Designing a minibinder against a Thermotogae HTH merR-type domain-containing protein

Target sequence: MQTGRPVSVQPTKTIPGSFPLQNGFVDISEVARKAGFHCPFMVSRRVWEDVITPDDTARMYGQTESARLWDLMESFRNEALKGRVDKMSFALIVMSGQRRPKLVLLKSHLKEQTDGRRGIVITLPDEN

Starting binder, the first template: VSEEDEEELKRFFDYLLDWLKEAAKEINPDATIELVKVKPIGENSYYVFFRLTYKDDDGDTVVLFFPGRVRFRRRERRR

The two are predicted to dock like this:
Amino acid sequence: MQTGRPVSVQPTKTIPGSFPLQNGFVDISEVARKAGFHCPFMVSRRVWEDVITPDDTARMYGQTESARLWDLMESFRNEALKGRVDKMSFALIVMSGQRRPKLVLLKSHLKEQTDGRRGIVITLPDEN
Amino acid sequence: VSEEDEEELKRFFDYLLDWLKEAAKEINPDATIELVKVKPIGENSYYVFFRLTYKDDDGDTVVLFFPGRVRFRRRERRR
């Protein structure tokens, strides 16, 4: 465990703007790799649409998919320090663009990918 | 750092925490949320840790710790 690692205080480079939906999931492995996770990393369609994608108002207040993905990765990493990532619940603060935060519960799952590697899939709690 | 600045910062975190308490109730009516730690990470930037506690549908207690990054910008004073 790397303790004492500095928290990133800068926004990273803009993540590529295209996140294709594949079989009901969105591949965010590049973002995860930059956050220190070198495995396949996916979010469900519902997580992408309901949590990561800002609505028009939030976009007017500067919210972006890439910023929300970074917040997700930071929250996931912090909870993952407990040593378990399968069926792991974690919470995310989402700025709604009206200065009122939203608190969203998410769940991670450890799943075997088509290439035989174990990857991480993020869902809302009521998905499966 | 002046006493006025520290008081403004406390009011800001109190306001943020009050808002998150309302959000936690939407997840579960018996949920509680506490600010556990504040860590300065730059000028006017803070890493804050929250603890959310609630009972799940089976009656088991769930405790989640999660960070937030916040930026508190004071109004600049002019004369």

Every structure and outcome here comes from computation, not measurement.

What happens with alanine in place of Leu20, a residue of the binder's helix that rests on the target's Pro101?

Prediction: The design comes out ahead and becomes the template. Ala20 makes no steady contact, but the binder shifts, bringing its Trp19 to the target's Ile93 and its Ala23 to Leu103. The smaller side chain probably lets the helix settle closer.

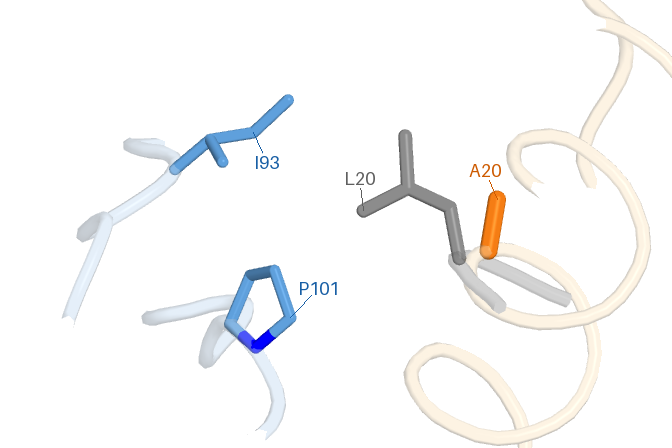
Alanine in place of Leu20 near the target's Ile93 and Pro101, with the old side chain gray, the new one orange and target residues blue. Here and below, any dashes link polar atoms that lie close in one sampled model; some don't hold up in repeat predictions, and the text doesn't count them.

The binder's Trp19 touches the target's Ile93, Arg100, Pro101 and Lys102, and hydrogen-bonds to Pro101's backbone. Can tyrosine take its place?

Prediction: Binding is less likely, by the model. The binder shifts, and Tyr19 keeps only Arg100 and Pro101. Tryptophan's broader ring and its NH seem to suit this loop better.

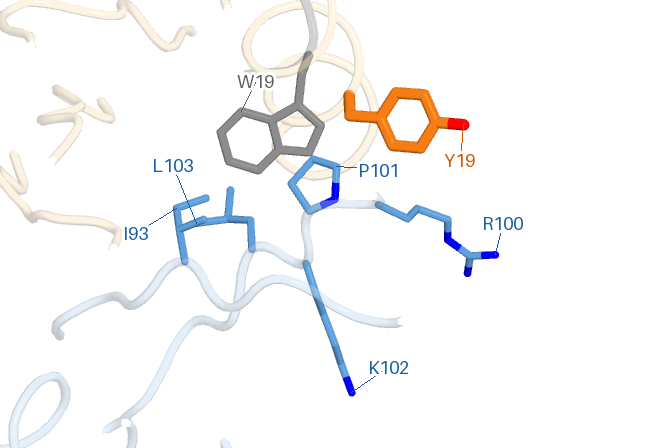
Tyrosine in place of Trp19, with the target's Ile93 and Arg100 through Leu103.

On the binder's third strand, Leu64 lies against the target's Ser89 and Phe90. What does glutamate do in its place?

Prediction: This design falls far behind, and the model finds no reliable placement for it. Burying a charge against this partly hydrophobic strand is probably costly.

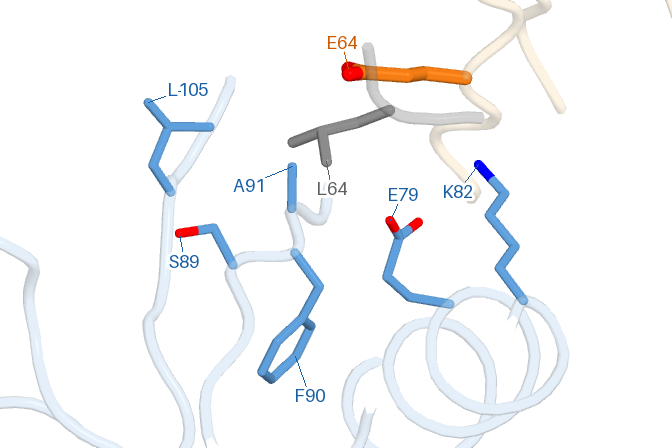
Glutamate in place of Leu64, with target residues including Glu79, Ser89 and Phe90.

How about isoleucine in place of Tyr54, which meets the target's Leu105 from the binder's second strand?

Prediction: It comes out behind. Ile54 still reaches Leu105, although the binder shifts, so the contacts leave the loss unexplained.

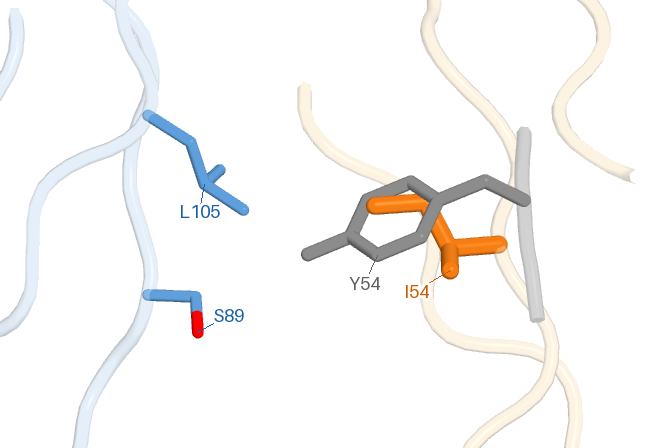
Isoleucine in place of Tyr54, beside the target's Ser89 and Leu105.

The binder's helix touches the target's Leu103 and Leu105 through Ile27, while Lys39 on its first strand has no steady partner. What follows from phenylalanine in place of Ile27 and methionine in place of Lys39?

Prediction: The pair is far less likely to bind, with no dependable arrangement of the complex. The ring may crowd the two leucines, but neither change is tested alone.

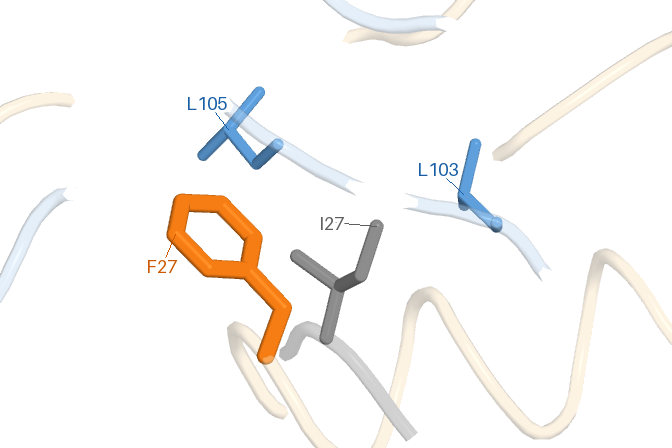
Phenylalanine in place of Ile27, near the target's Leu103 and Leu105.

Arg11 on the binder's helix has no lasting target contact, and Tyr47 on its second strand only grazes the target's Glu74. What about glutamate in place of Arg11 and arginine in place of Tyr47?

Prediction: The design moves ahead, and both changes enter the template. Arg47 forms salt bridges with the target's Asp71 and Glu74, Glu11 stays uninvolved, and the binder shifts. Charge pairing with this acidic helix is a plausible reason, though the two changes cannot be separated.

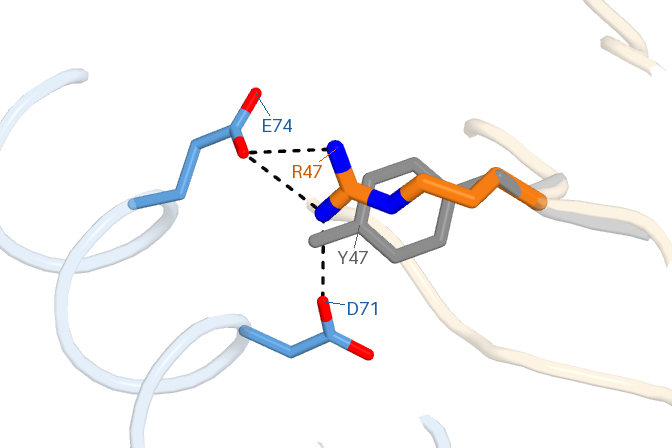
Arginine in place of Tyr47 beside the target's Asp71 and Glu74, with the old binder overlaid on the new pose.

The binder's Ala23 sits against the target's Leu103, and its Tyr54 now just brushes Ser89 and Leu105. How do serine in place of Ala23 and tryptophan in place of Tyr54 fare?

Prediction: Together they land far behind. They still touch Leu103 and Leu105 respectively, but the binder's third strand loses its hold on the target's Tyr61, Ala67 and Asn78. A hydroxyl against leucine or an oversized ring could be responsible.

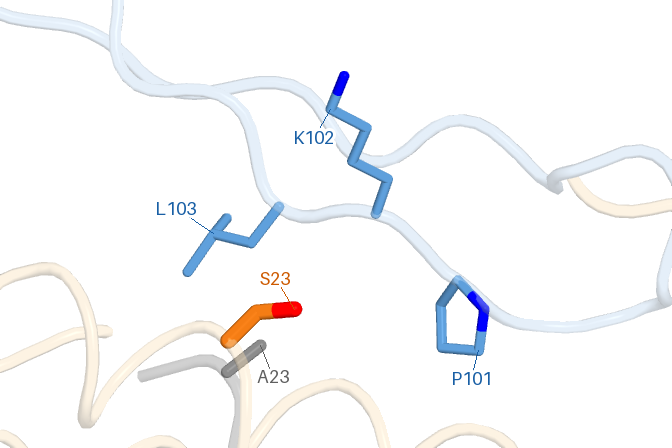
Serine in place of Ala23, with the target's Pro101, Lys102 and Leu103.

Leu16 on the binder's helix contacts the target's Met95 and Pro101. What does glutamine bring in its place?

Prediction: By the model, this design is far more likely to bind, and it becomes the template. Gln16 hydrogen-bonds to the backbone of the target's Gly97, while the binder's Phe12 gains Gly97 and Trp19 gains Gln98 and Arg99. An amide can bond to exposed backbone as leucine cannot, which probably holds this loop against the helix.

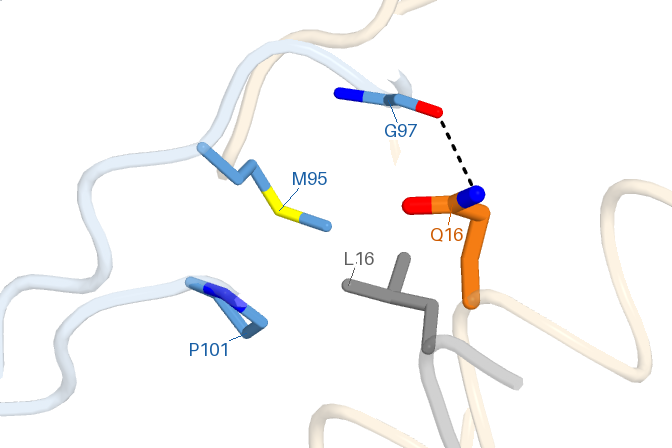
Glutamine in place of Leu16, with the target's Met95, Gly97 and Pro101.

Phe65, on the binder's third strand, leans on the target's Asn78 and makes backbone hydrogen bonds to Asn78 and Glu79. What if glutamate takes its place?

Prediction: The design is about level, and the template stays. Glu65 keeps both hydrogen bonds, suggesting that the backbone matters more here than the ring.

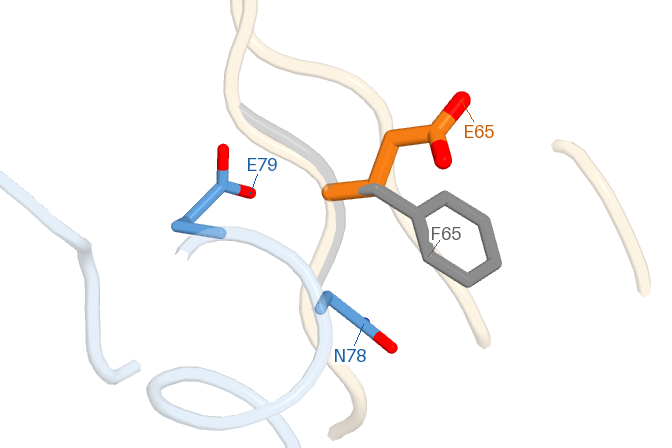
Glutamate in place of Phe65, beside the target's Asn78 and Glu79.

Farther along that strand, the binder's Arg71 makes backbone hydrogen bonds with the target's Ser96 and Gln98. What comes of methionine in its place?

Prediction: Little changes, and the template keeps arginine. Met71 gives up those bonds and lies against the target's Tyr61, so gains and losses may cancel.

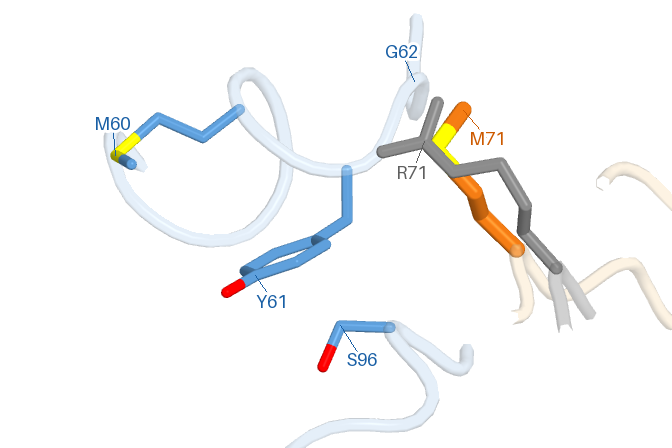
Methionine in place of Arg71, with the target's Met60, Tyr61, Gly62 and Ser96.

The binder's Ala20 skims the target's Ile93 and Pro101, and Phe65 still adjoins Asn78 and Glu79. What about leucine in place of Ala20 with aspartate in place of Phe65?

Prediction: Modelled binding is far less likely. Leu20 presses on Ile93 and Pro101, Asp65 keeps only the bond to Glu79, and the binder's Phe12 and Gln16 lose the target's Gly97. Leucine may prop the helix away, consistent with the first design, but aspartate could also contribute.

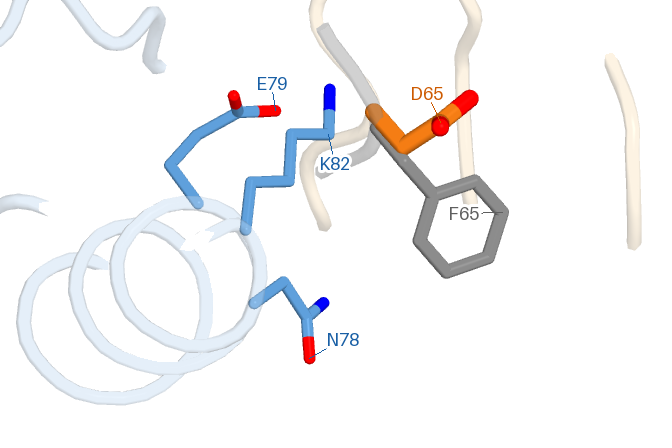
Aspartate in place of Phe65, with the target's Asn78, Glu79 and Lys82.

From the binder's helix, Phe12 covers the target's Gly97; from its third strand, Val70 touches Met95, Ser96 and Gly97. How does the design do with isoleucine in place of Phe12 and leucine in place of Val70?

Prediction: It trails the template. Ile12 hardly reaches Gly97, Leu70 keeps only Met95, and the binder's Arg71 loses its bond to Ser96. Either change may loosen the grip on this loop.

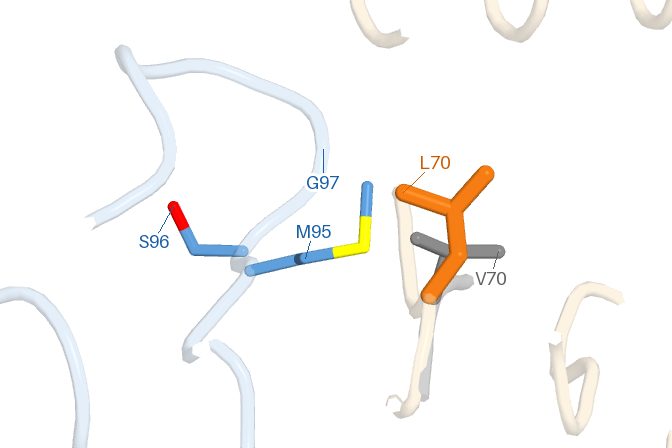
Leucine in place of Val70, with the target's Met95, Ser96 and Gly97.

And leucine alone in place of Phe12, the binder's ring over the target's Gly97?

Prediction: This comes out far behind. Leu12 leaves Gly97 and only brushes Gln98, and the binder's Arg47 loses its salt bridge to the target's Asp71. A flat ring probably covers glycine's bare backbone better than either branched side chain.

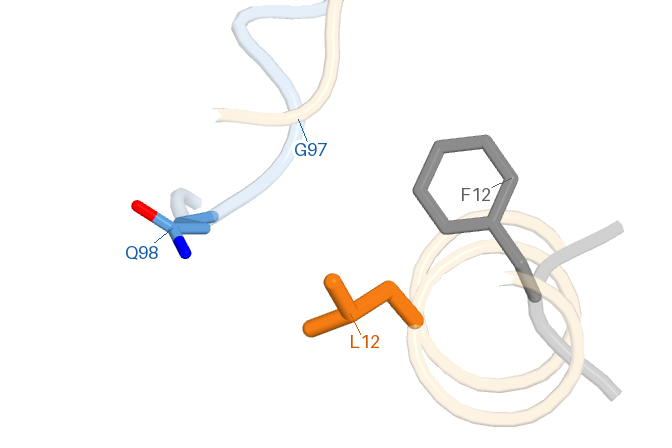
Leucine in place of Phe12, near the target's Gly97 and Gln98.

What happens with isoleucine in place of the binder's Ala23, which touches the target's Leu103?

Prediction: The design is less likely to bind. Ile23 adds contacts with the target's Arg100 and Pro101, yet its bulk may disturb how the helix sits. More contact need not mean a better fit.

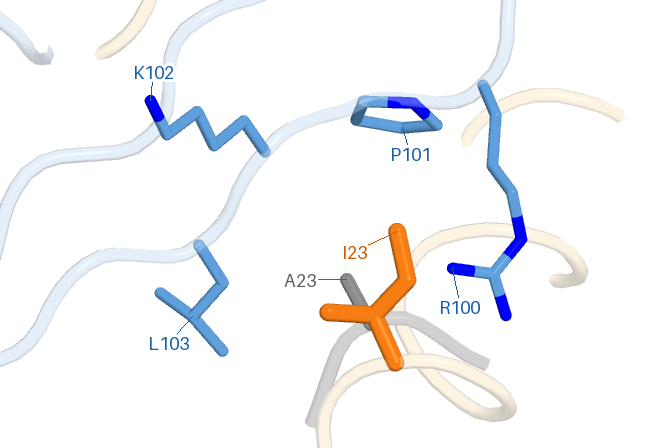
Isoleucine in place of Ala23, with the target's Arg100 through Leu103.

What about phenylalanine in place of that same Ala23, facing the target's Leu103?

Prediction: It ends up far behind. Phe23 reaches Pro101 as well as Leu103, but the binder's Gln16 loses the target's Gly97, and Trp19 loses Gln98. The ring likely wedges helix and loop apart.

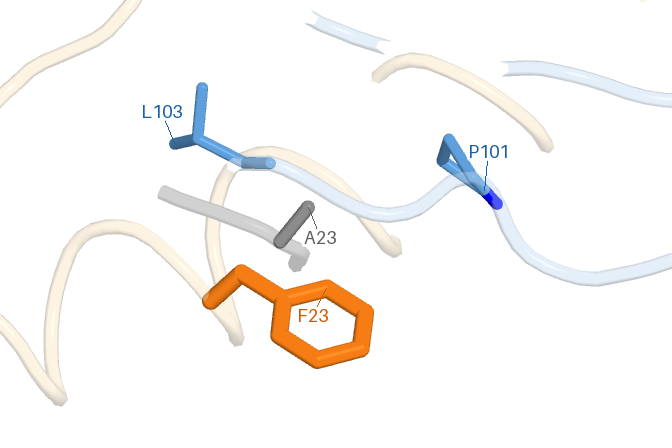
Phenylalanine in place of Ala23, beside the target's Pro101 and Leu103.

Does tyrosine in place of the binder's Phe65, alongside the target's Asn78 and Glu79, make a difference?

Prediction: The result is roughly even, so phenylalanine stays. Like glutamate, Tyr65 preserves both backbone hydrogen bonds, which probably explains the tolerance.

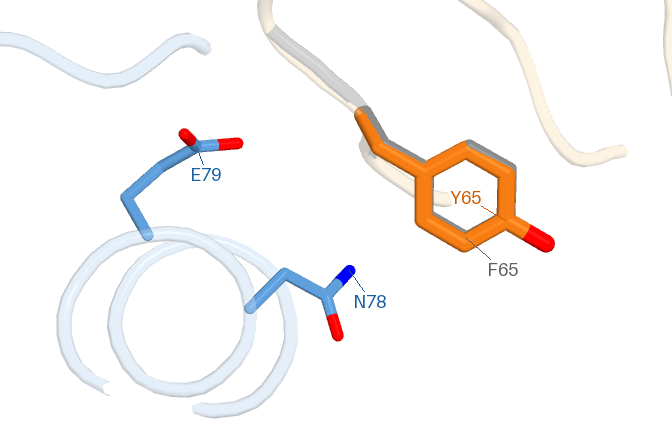
Tyrosine in place of Phe65, with the target's Asn78 and Glu79.

Glu22 on the binder's helix forms a salt bridge with the target's Arg100, and Phe65 bonds to Asn78 and Glu79. What follows from lysine in place of Glu22 and isoleucine in place of Phe65?

Prediction: The pair comes out behind. Ile65 keeps both backbone bonds, but Lys22 has no steady partner, and the binder's Trp19 loses the target's Gln98 and Arg99. Repulsion between lysine and Arg100 is a likely cause, though isoleucine cannot be excluded.

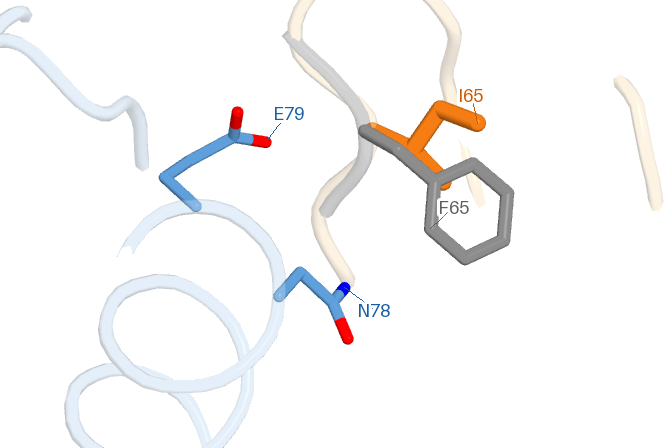
Isoleucine in place of Phe65, with the target's Asn78 and Glu79.

The best design carries Glu11, Gln16, Ala20 and Arg47. It comes out far ahead of the start in the prediction, with a confidently modelled interface.

Final sequence: VSEEDEEELKEFFDYQLDWAKEAAKEINPDATIELVKVKPIGENSYRVFFRLTYKDDDGDTVVLFFPGRVRFRRRERRR

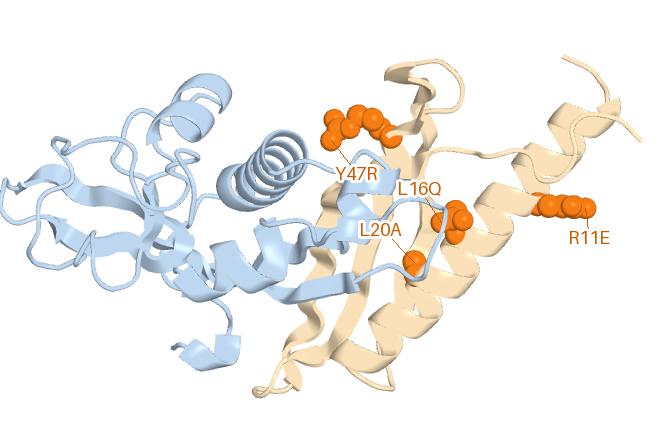
The final complex, target pale blue and binder pale orange, with side chains that differ from the start as orange spheres.

Against the target's loop from Met95 to Pro101, the predictions favor a binder helix with a flat ring at position 12, a hydrogen-bonding amide at 16, tryptophan at 19 and small residues at 20 and 23. The target's hydrophobic strands, including Phe90, Ile93, Leu103 and Leu105, are covered by the binder's Ile27, Phe50, Leu52, Tyr54, Leu64 and Phe66, although several of these go untested.

The favored designs also pair opposite charges: the binder's Arg47 and Arg69 face the target's acidic helix around Asp71, and its Glu22 meets Arg100. Position 65 appears to work through its backbone, accepting phenylalanine, tyrosine or glutamate. The predictions argue against bulk at 20 or 23, a negative charge at 64, and replacing the rings at 12, 19 or 54 with smaller side chains.